# Minibinder substitutions against orotate phosphoribosyltransferase

The target was orotate phosphoribosyltransferase from a Myxococcales bacterium.

Target sequence: MSTAETSNRKRLFDLLKTLSYENRDVVLASGSASNEYVDCKQTALHPEGAKVLGAELFSLCEAIEAQVGQMGLGVGGMAIGADPLATATSLAAYDRGRHLPAYLVRKEPKSHGTQEYLEGLKNIPAGANVLMVEDVVTTGGSTLKAVERVRASGLNPIGVAVIIDREVGGMTNLKEQGLFAQALFKLSDFRE

Starting binder sequence: SEEERFEKYVEENSPEALERVMTVLAELAEKGAEEIREVIRRAREGEMSYKEAMREAMKIYRRQ

Folding the sequences together gives this model.
Amino acid sequence: MSTAETSNRKRLFDLLKTLSYENRDVVLASGSASNEYVDCKQTALHPEGAKVLGAELFSLCEAIEAQVGQMGLGVGGMAIGADPLATATSLAAYDRGRHLPAYLVRKEPKSHGTQEYLEGLKNIPAGANVLMVEDVVTTGGSTLKAVERVRASGLNPIGVAVIIDREVGGMTNLKEQGLFAQALFKLSDFRE
Amino acid sequence: SEEERFEKYVEENSPEALERVMTVLAELAEKGAEEIREVIRRAREGEMSYKEAMREAMKIYRRQ
């Protein structure tokens, strides 16, 4: 068992719990439910966070590839949350001797035209299989929109590496739409 | 075929990459994680090939 990989996963969990996860459990007189807040950007924009996220997301991408039997030639996802993730994953791949260029999926096009949603296409072969990264999956809607834009640019998403599944049905929705997706953590993992 | 894709994947990836995959599968497994960790140990110690280890680890994981 790789000591570095086990250490990165544990450190990533700790960073996410400290920097990104907040449980606002407030016991009201009525007994109302609390709201859980998660913002992965706080970890992704942290220097050590970016390093460990990249390593863990790249390893998850490898596991996705093994399970689907296809390798990706790019890694990317929906802005802005995926932007640091795509780069971090690409750099982790590079450190391990693998060429995996990053791409970005814009929420708004650069100008009129469908192909102007993606950044980084120059580095990715036309028609390539690609991996997707996502910080948090809730309903899966943002992910499906990103997939639509990636496909419209002629690329084939083979799977989605997710940091956190909020456990509100999004991962099941992605599966029902024929999209392979796996998450490093579930929101419930952060509860004590 | 699925078997041909599996064999190609194993042939194209280093032992280190295959260990990372099996480690992730063990970390994500709701059951069988210790069984996968034992498969990794056996591959690392030469008791089974990395191809055999990957096949076994994926089989264990897919029982989820």

All structures and changes in binding described here came from a structure prediction model's assessment of each interface, and none was measured.

## 1. R20W

Arg20, in the binder's second helix, formed a salt bridge with target Glu62 and lay against Glu5 and the like-charged Arg96. The tryptophan mutant ranked far lower than the starting sequence and was dropped.

The model could not place it on the target with confidence. A bulky, neutral ring cannot pair with Glu62 as arginine does, and probably suited this charged patch poorly.

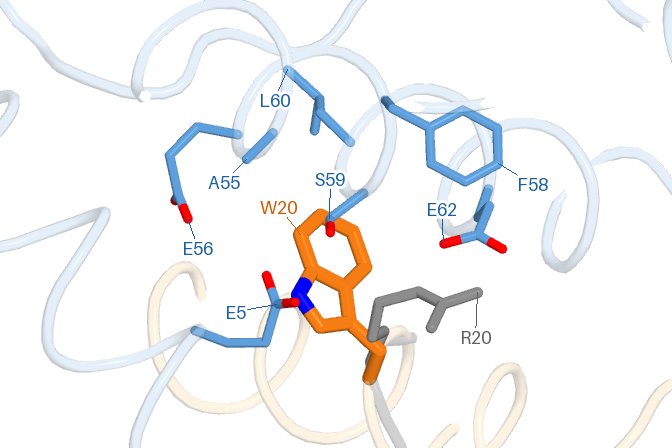
R20W laid onto the parent's pose near target Glu5, Phe58, Ser59 and Glu62, with the old side chain gray, the new one orange and target residues blue. The close-ups each come from a single predicted structure, whose polar contacts are dashed; some don't hold up in repeat predictions, and the text doesn't count them.

## 2. T23V

Binder Thr23, also in helix 2, only grazed Met1 and Ser2 at the target's N-terminus. Valine there was predicted to improve binding greatly, and this mutant became the parent sequence.

Val23 packed against target Met1. Exchanging a hydroxyl for a methyl group keeps the branched shape while offering methionine a more hydrophobic neighbor, which may have helped. Elsewhere, binder Arg5 gained a hydrogen bond to the backbone of target Val68 and binder Met58 reached Ala66, while binder Glu30 lost its salt bridge to Lys186. The benefit may therefore not have been purely local.

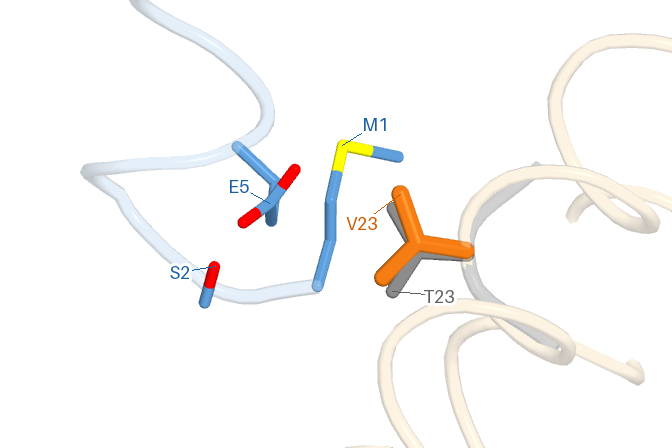
T23V beside target Met1, Ser2 and Glu5.

## 3. V21W and L25H

In binder helix 2, Val21 rested on target Glu62, Ala63 and Ala66, and Leu25 on Gln67. Replacing them with tryptophan and histidine was predicted to be very harmful, so the parent sequence stayed.

No reliable complex emerged. The target's small alanines let a helix approach closely, and tryptophan may have been too large for that fit. Histidine also made position 25 more polar, and the two effects could not be separated.

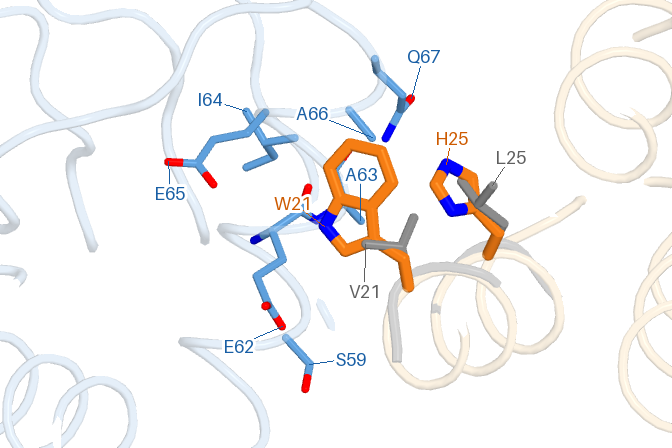
V21W and L25H laid onto the parent's pose, with target Glu62, Ala63, Ala66 and Gln67.

## 4. V24Y and M54R

Binder Val24 sat against target Ser59, Leu60 and Ala63, whereas Met54, in helix 4, made only glancing contact with Ala66. With tyrosine and arginine in their places, the mutant ranked far lower and was set aside.

Its position on the target was uncertain. Tyrosine plausibly overfilled a space suited to valine, although the new charge at position 54 could also have contributed.

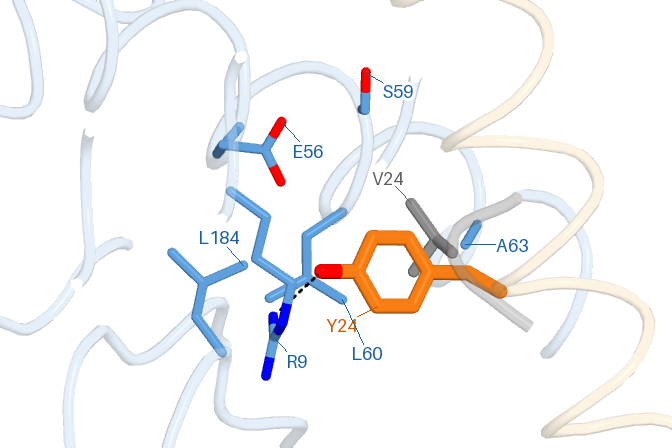
V24Y among target Ser59, Leu60, Ala63 and Leu184.

## 5. E27Q and R62N

Glu27 of binder helix 2 made a salt bridge with target Arg9, and Arg62 of helix 4 donated a hydrogen bond to the backbone of target Gln67. Together, the two amide substitutions were predicted to impair binding, and neither was kept.

Gln27 still touched Arg9 but had no charge to pair with it. The shorter Asn62 made no consistent contact with the target. Either lost interaction could have accounted for the decline.

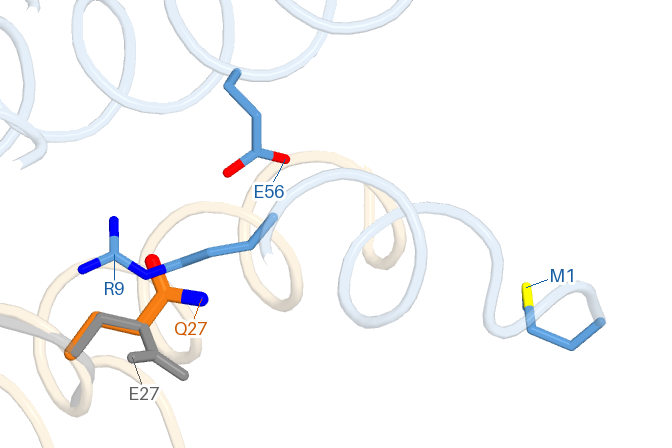
E27Q near target Met1, Arg9 and Glu56.

## 6. R20G and R37M

Binder Arg20 paired with target Glu62 beside Arg96, and Arg37, in helix 3, lay against target Met1. Changing them to glycine and methionine was predicted to impair binding severely. The parent sequence was retained.

The model found no dependable binding arrangement. Glycine removes the salt-bridging side chain and tends to destabilize helices. Given the earlier R20W result, position 20 was the likelier cause, though R37M was not tested alone.

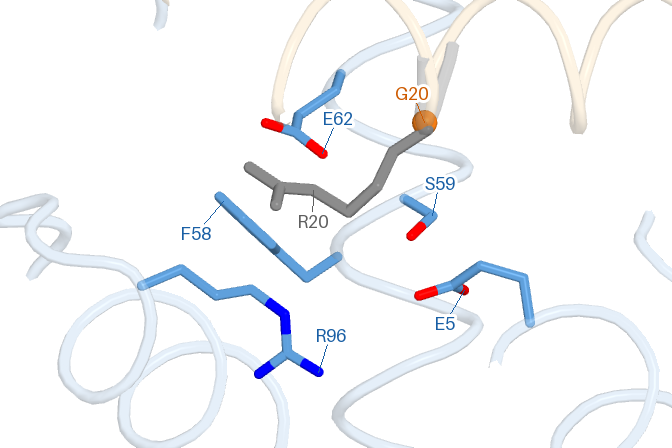
R20G laid onto the parent's pose, with target Glu5, Glu62 and Arg96.

## 7. L28S

Leu28, in binder helix 2, packed against Gln182 in a target strand. The serine mutant ranked lower and was not carried forward.

Ser28 formed a hydrogen bond to Gln182, but binder Val23 lost contact with target Met1 and binder Leu25 with Gln67. Binder Glu27 also came close to the like-charged target Glu56. The new hydrogen bond apparently did not make up for leucine's bulk, which may have helped seat the helix.

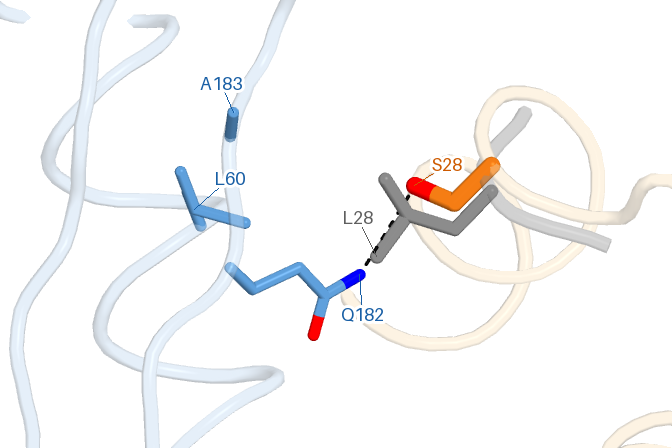
L28S beside target Leu60, Gln182 and Ala183.

## 8. R5K and I40L

Arg5, in binder helix 1, touched Gly69 in a target loop and hydrogen-bonded to the Val68 backbone. Ile40, in helix 3, contacted target Met1. Lysine and leucine at these positions were predicted to be helpful, and the mutant became the new parent sequence.

Lys5 kept the Gly69 contact without the hydrogen bond, and neither Leu40 nor binder Val23 now held on to Met1. These losses did not explain the improvement. Leucine favors helices more than isoleucine does, but neither substitution could be credited individually.

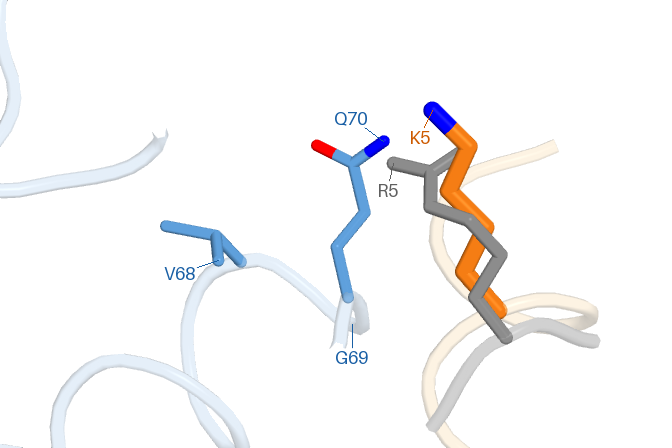
R5K beside target Val68, Gly69 and Gln70.

## 9. F6L

Phe6, in binder helix 1, only brushed target Ala66. Leucine was predicted to be harmful there, and phenylalanine stayed.

Leu6 made the same marginal contact, so the interface offered no clear explanation. The aromatic ring may have supported the binder's own packing.

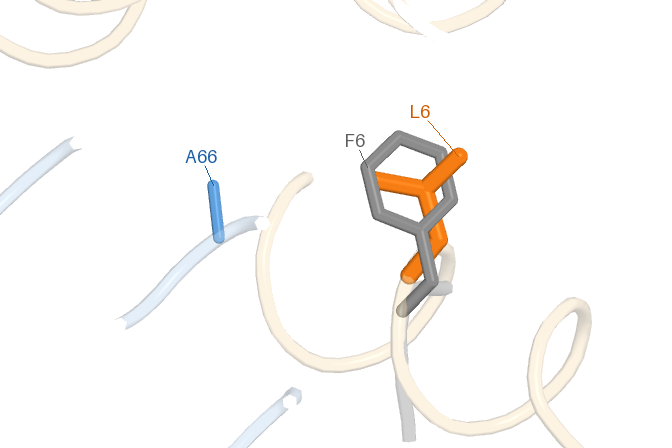
F6L near target Ala66.

## 10. R20K

This substitution kept the positive charge at binder position 20, where arginine paired with target Glu62 and lay against Arg96. The mutant ranked far below the parent sequence and was discarded.

It could not be docked with confidence, so charge alone seemed insufficient. Arginine reaches farther than lysine, and its flat guanidinium group can donate several hydrogen bonds and stack against another arginine. A need for that geometry would fit the tryptophan and glycine results too.

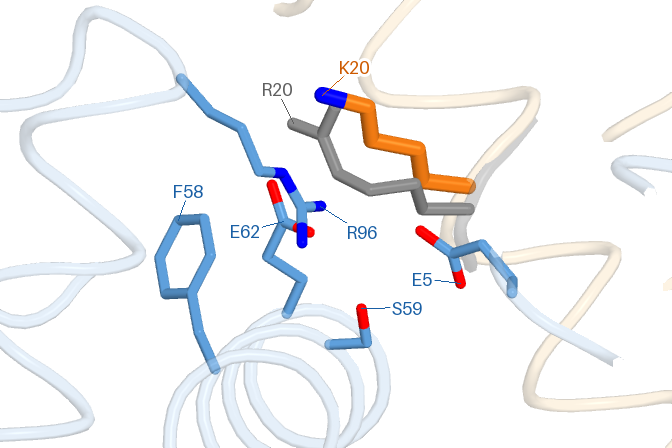
R20K with target Glu5, Glu62 and Arg96.

## 11. L28F and R37K

In the current parent sequence, Leu28 only skimmed target Leu60, Gln182 and Ala183, and Arg37 had no persistent target contact. Introducing phenylalanine and lysine was predicted to impair binding greatly, and both were rejected.

Phe28 packed against target Leu60, Gln182 and Leu184, while Lys37 stayed off the target. However, binder Tyr9 lost its hydrogen bond to the Glu62 backbone, binder Val24 its contact with Leu60, and binder Glu27 its packing on target Arg9. The ring may have displaced its neighbors. Together with L28S, this suggested a preference for a medium-sized hydrophobic residue, although R37K could have contributed.

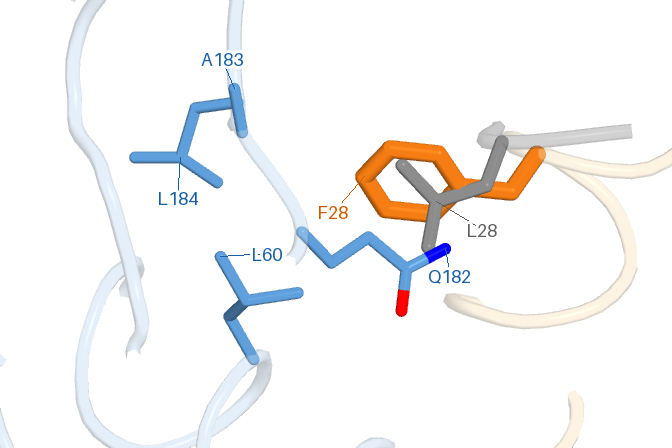
L28F among target Leu60, Gln182, Ala183 and Leu184.

## 12. Y9F and R44K

Tyr9, in binder helix 1, covered target Glu65, Ala66 and Met71 and hydrogen-bonded to the backbone of Glu62. Arg44, in helix 3, had no stable target contact. The change to phenylalanine and lysine was predicted to be harmless but brought no clear gain, so the parent sequence stood.

Phe9 preserved the packing without the hydrogen bond. Lys44 touched target Met1 and hydrogen-bonded to its backbone. The ring at position 9 probably mattered more than the hydroxyl, unless Lys44 offset the loss.

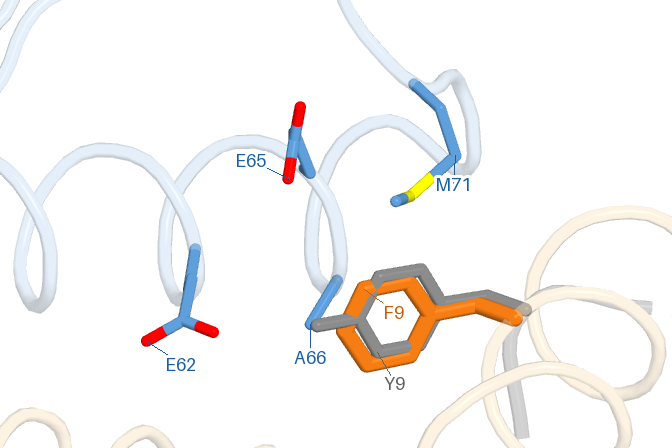
Y9F with target Glu62, Glu65, Ala66 and Met71.

## 13. E27A and R44L

Binder Glu27 held its salt bridge to target Arg9, while binder Arg44 still lacked a regular partner. The mutant with alanine and leucine at these positions ranked far lower and went no further.

Ala27 touched Arg9 without the salt bridge. Leu44 and binder Leu40 reached target Met1, binder Glu19 hydrogen-bonded to the Ser2 backbone, and binder Glu30 paired with Lys186 again. These additions did not rescue the mutant. As in trial 5, losing the acid at position 27 was a plausible cause, though a second substitution again clouded the comparison.

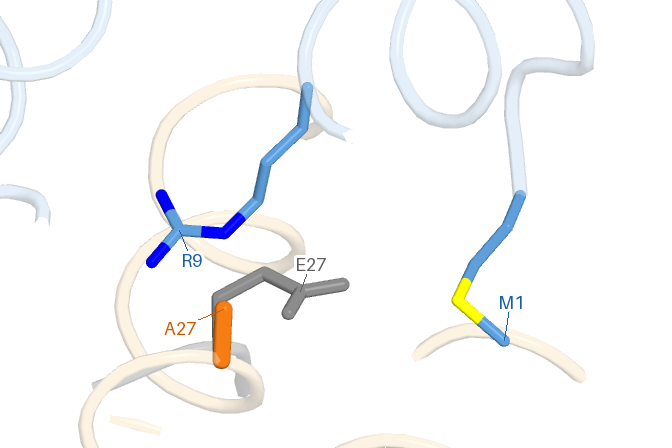
E27A near target Met1 and Arg9.

## 14. M58T

Met58, in binder helix 4, lay across target Ala66 and Gln67. Threonine was predicted to be very harmful and was not adopted.

Thr58 made no lasting contact with the target. Its short, branched side chain probably could not span the gap that the long, flexible methionine had filled.

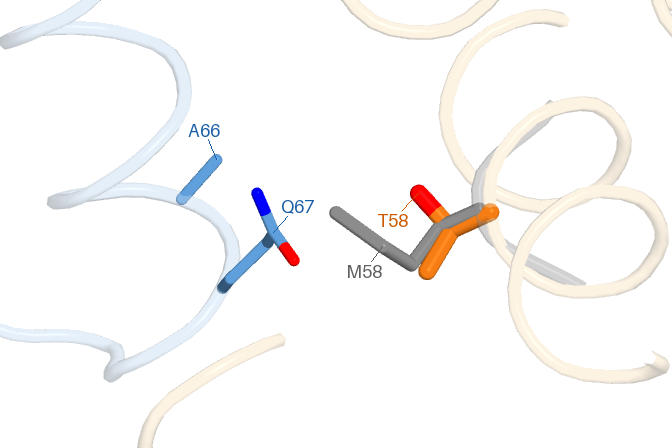
M58T near target Ala66 and Gln67.

## 15. Y9W and E27D

Binder Tyr9 packed on target Glu65, Ala66 and Met71 and bonded to the Glu62 backbone, while binder Glu27 paired with target Arg9. With tryptophan and aspartate substituted, the mutant ranked higher, and both changes were kept.

Trp9 covered the same three residues without the hydrogen bond, and Asp27 preserved the salt bridge despite its shorter reach. Binder Glu19 gained packing against target Ser2, and binder Leu28 against Leu184. A broader ring or a closer-seated helix 2 may have helped, but the substitutions' individual contributions remained unknown.

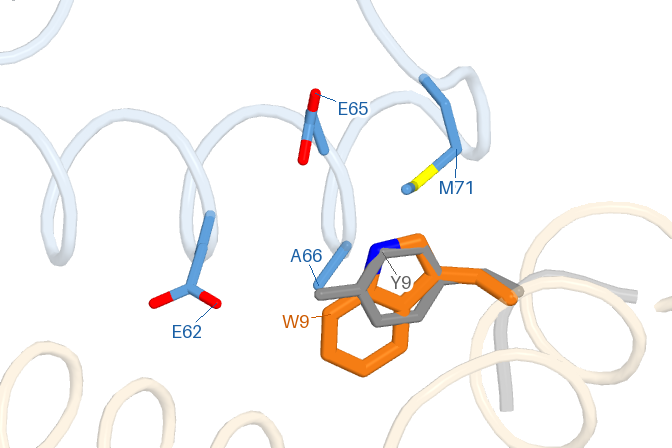
Y9W with target Glu62, Glu65, Ala66 and Met71.

## The final design and what the target favored

The best design came from trial 15 and carried R5K, Y9W, T23V, E27D and I40L. It ranked far higher than the starting sequence, and its interface was predicted with confidence.

Final binder sequence: SEEEKFEKWVEENSPEALERVMVVLADLAEKGAEEIREVLRRAREGEMSYKEAMREAMKIYRRQ

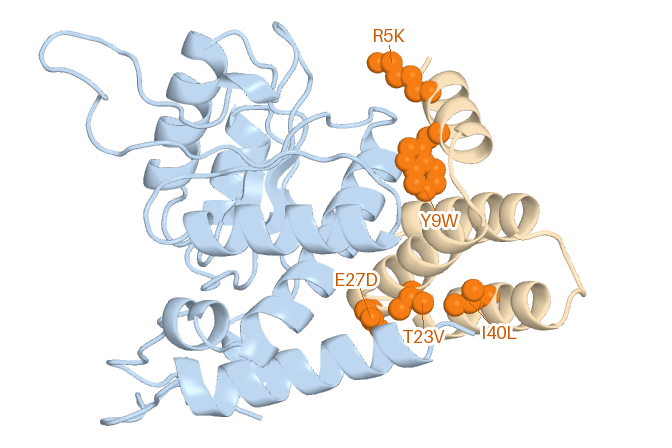
The final complex, with the target pale blue, the binder pale orange and side chains differing from the start shown as orange spheres.

The predictions favored a binder whose second helix lay close against the target helix spanning Ser59 to Gln67, held by two salt bridges. One needed arginine at binder position 20, facing target Glu62, where even lysine was a poor replacement. The other appeared to need an acid at position 27, glutamate or aspartate, facing target Arg9. Between them, compact valines at 21 and 24 fitted around target Ala63. Valine at 23 gave a large predicted gain, although its Met1 contact did not persist.

Around this core, the favored binder residues were an aromatic at 9 over target Glu65, Ala66 and Met71, methionine at 58 over Ala66 and Gln67, leucine at 28 near Leu184, and phenylalanine at 6. Binder Tyr61 and Arg62 supplied hydrogen bonds to target Gln182 and the Gln67 backbone, though neither was tested alone.

The predictions argued against replacing Arg20, shortening Met58 or putting serine at 28. With less certainty, because the substitutions came in pairs, they also argued against neutralizing position 27 or placing large rings at 21, 24 or 28. Extra contacts with the target's N-terminus were no dependable substitute for the salt bridges and close helix packing.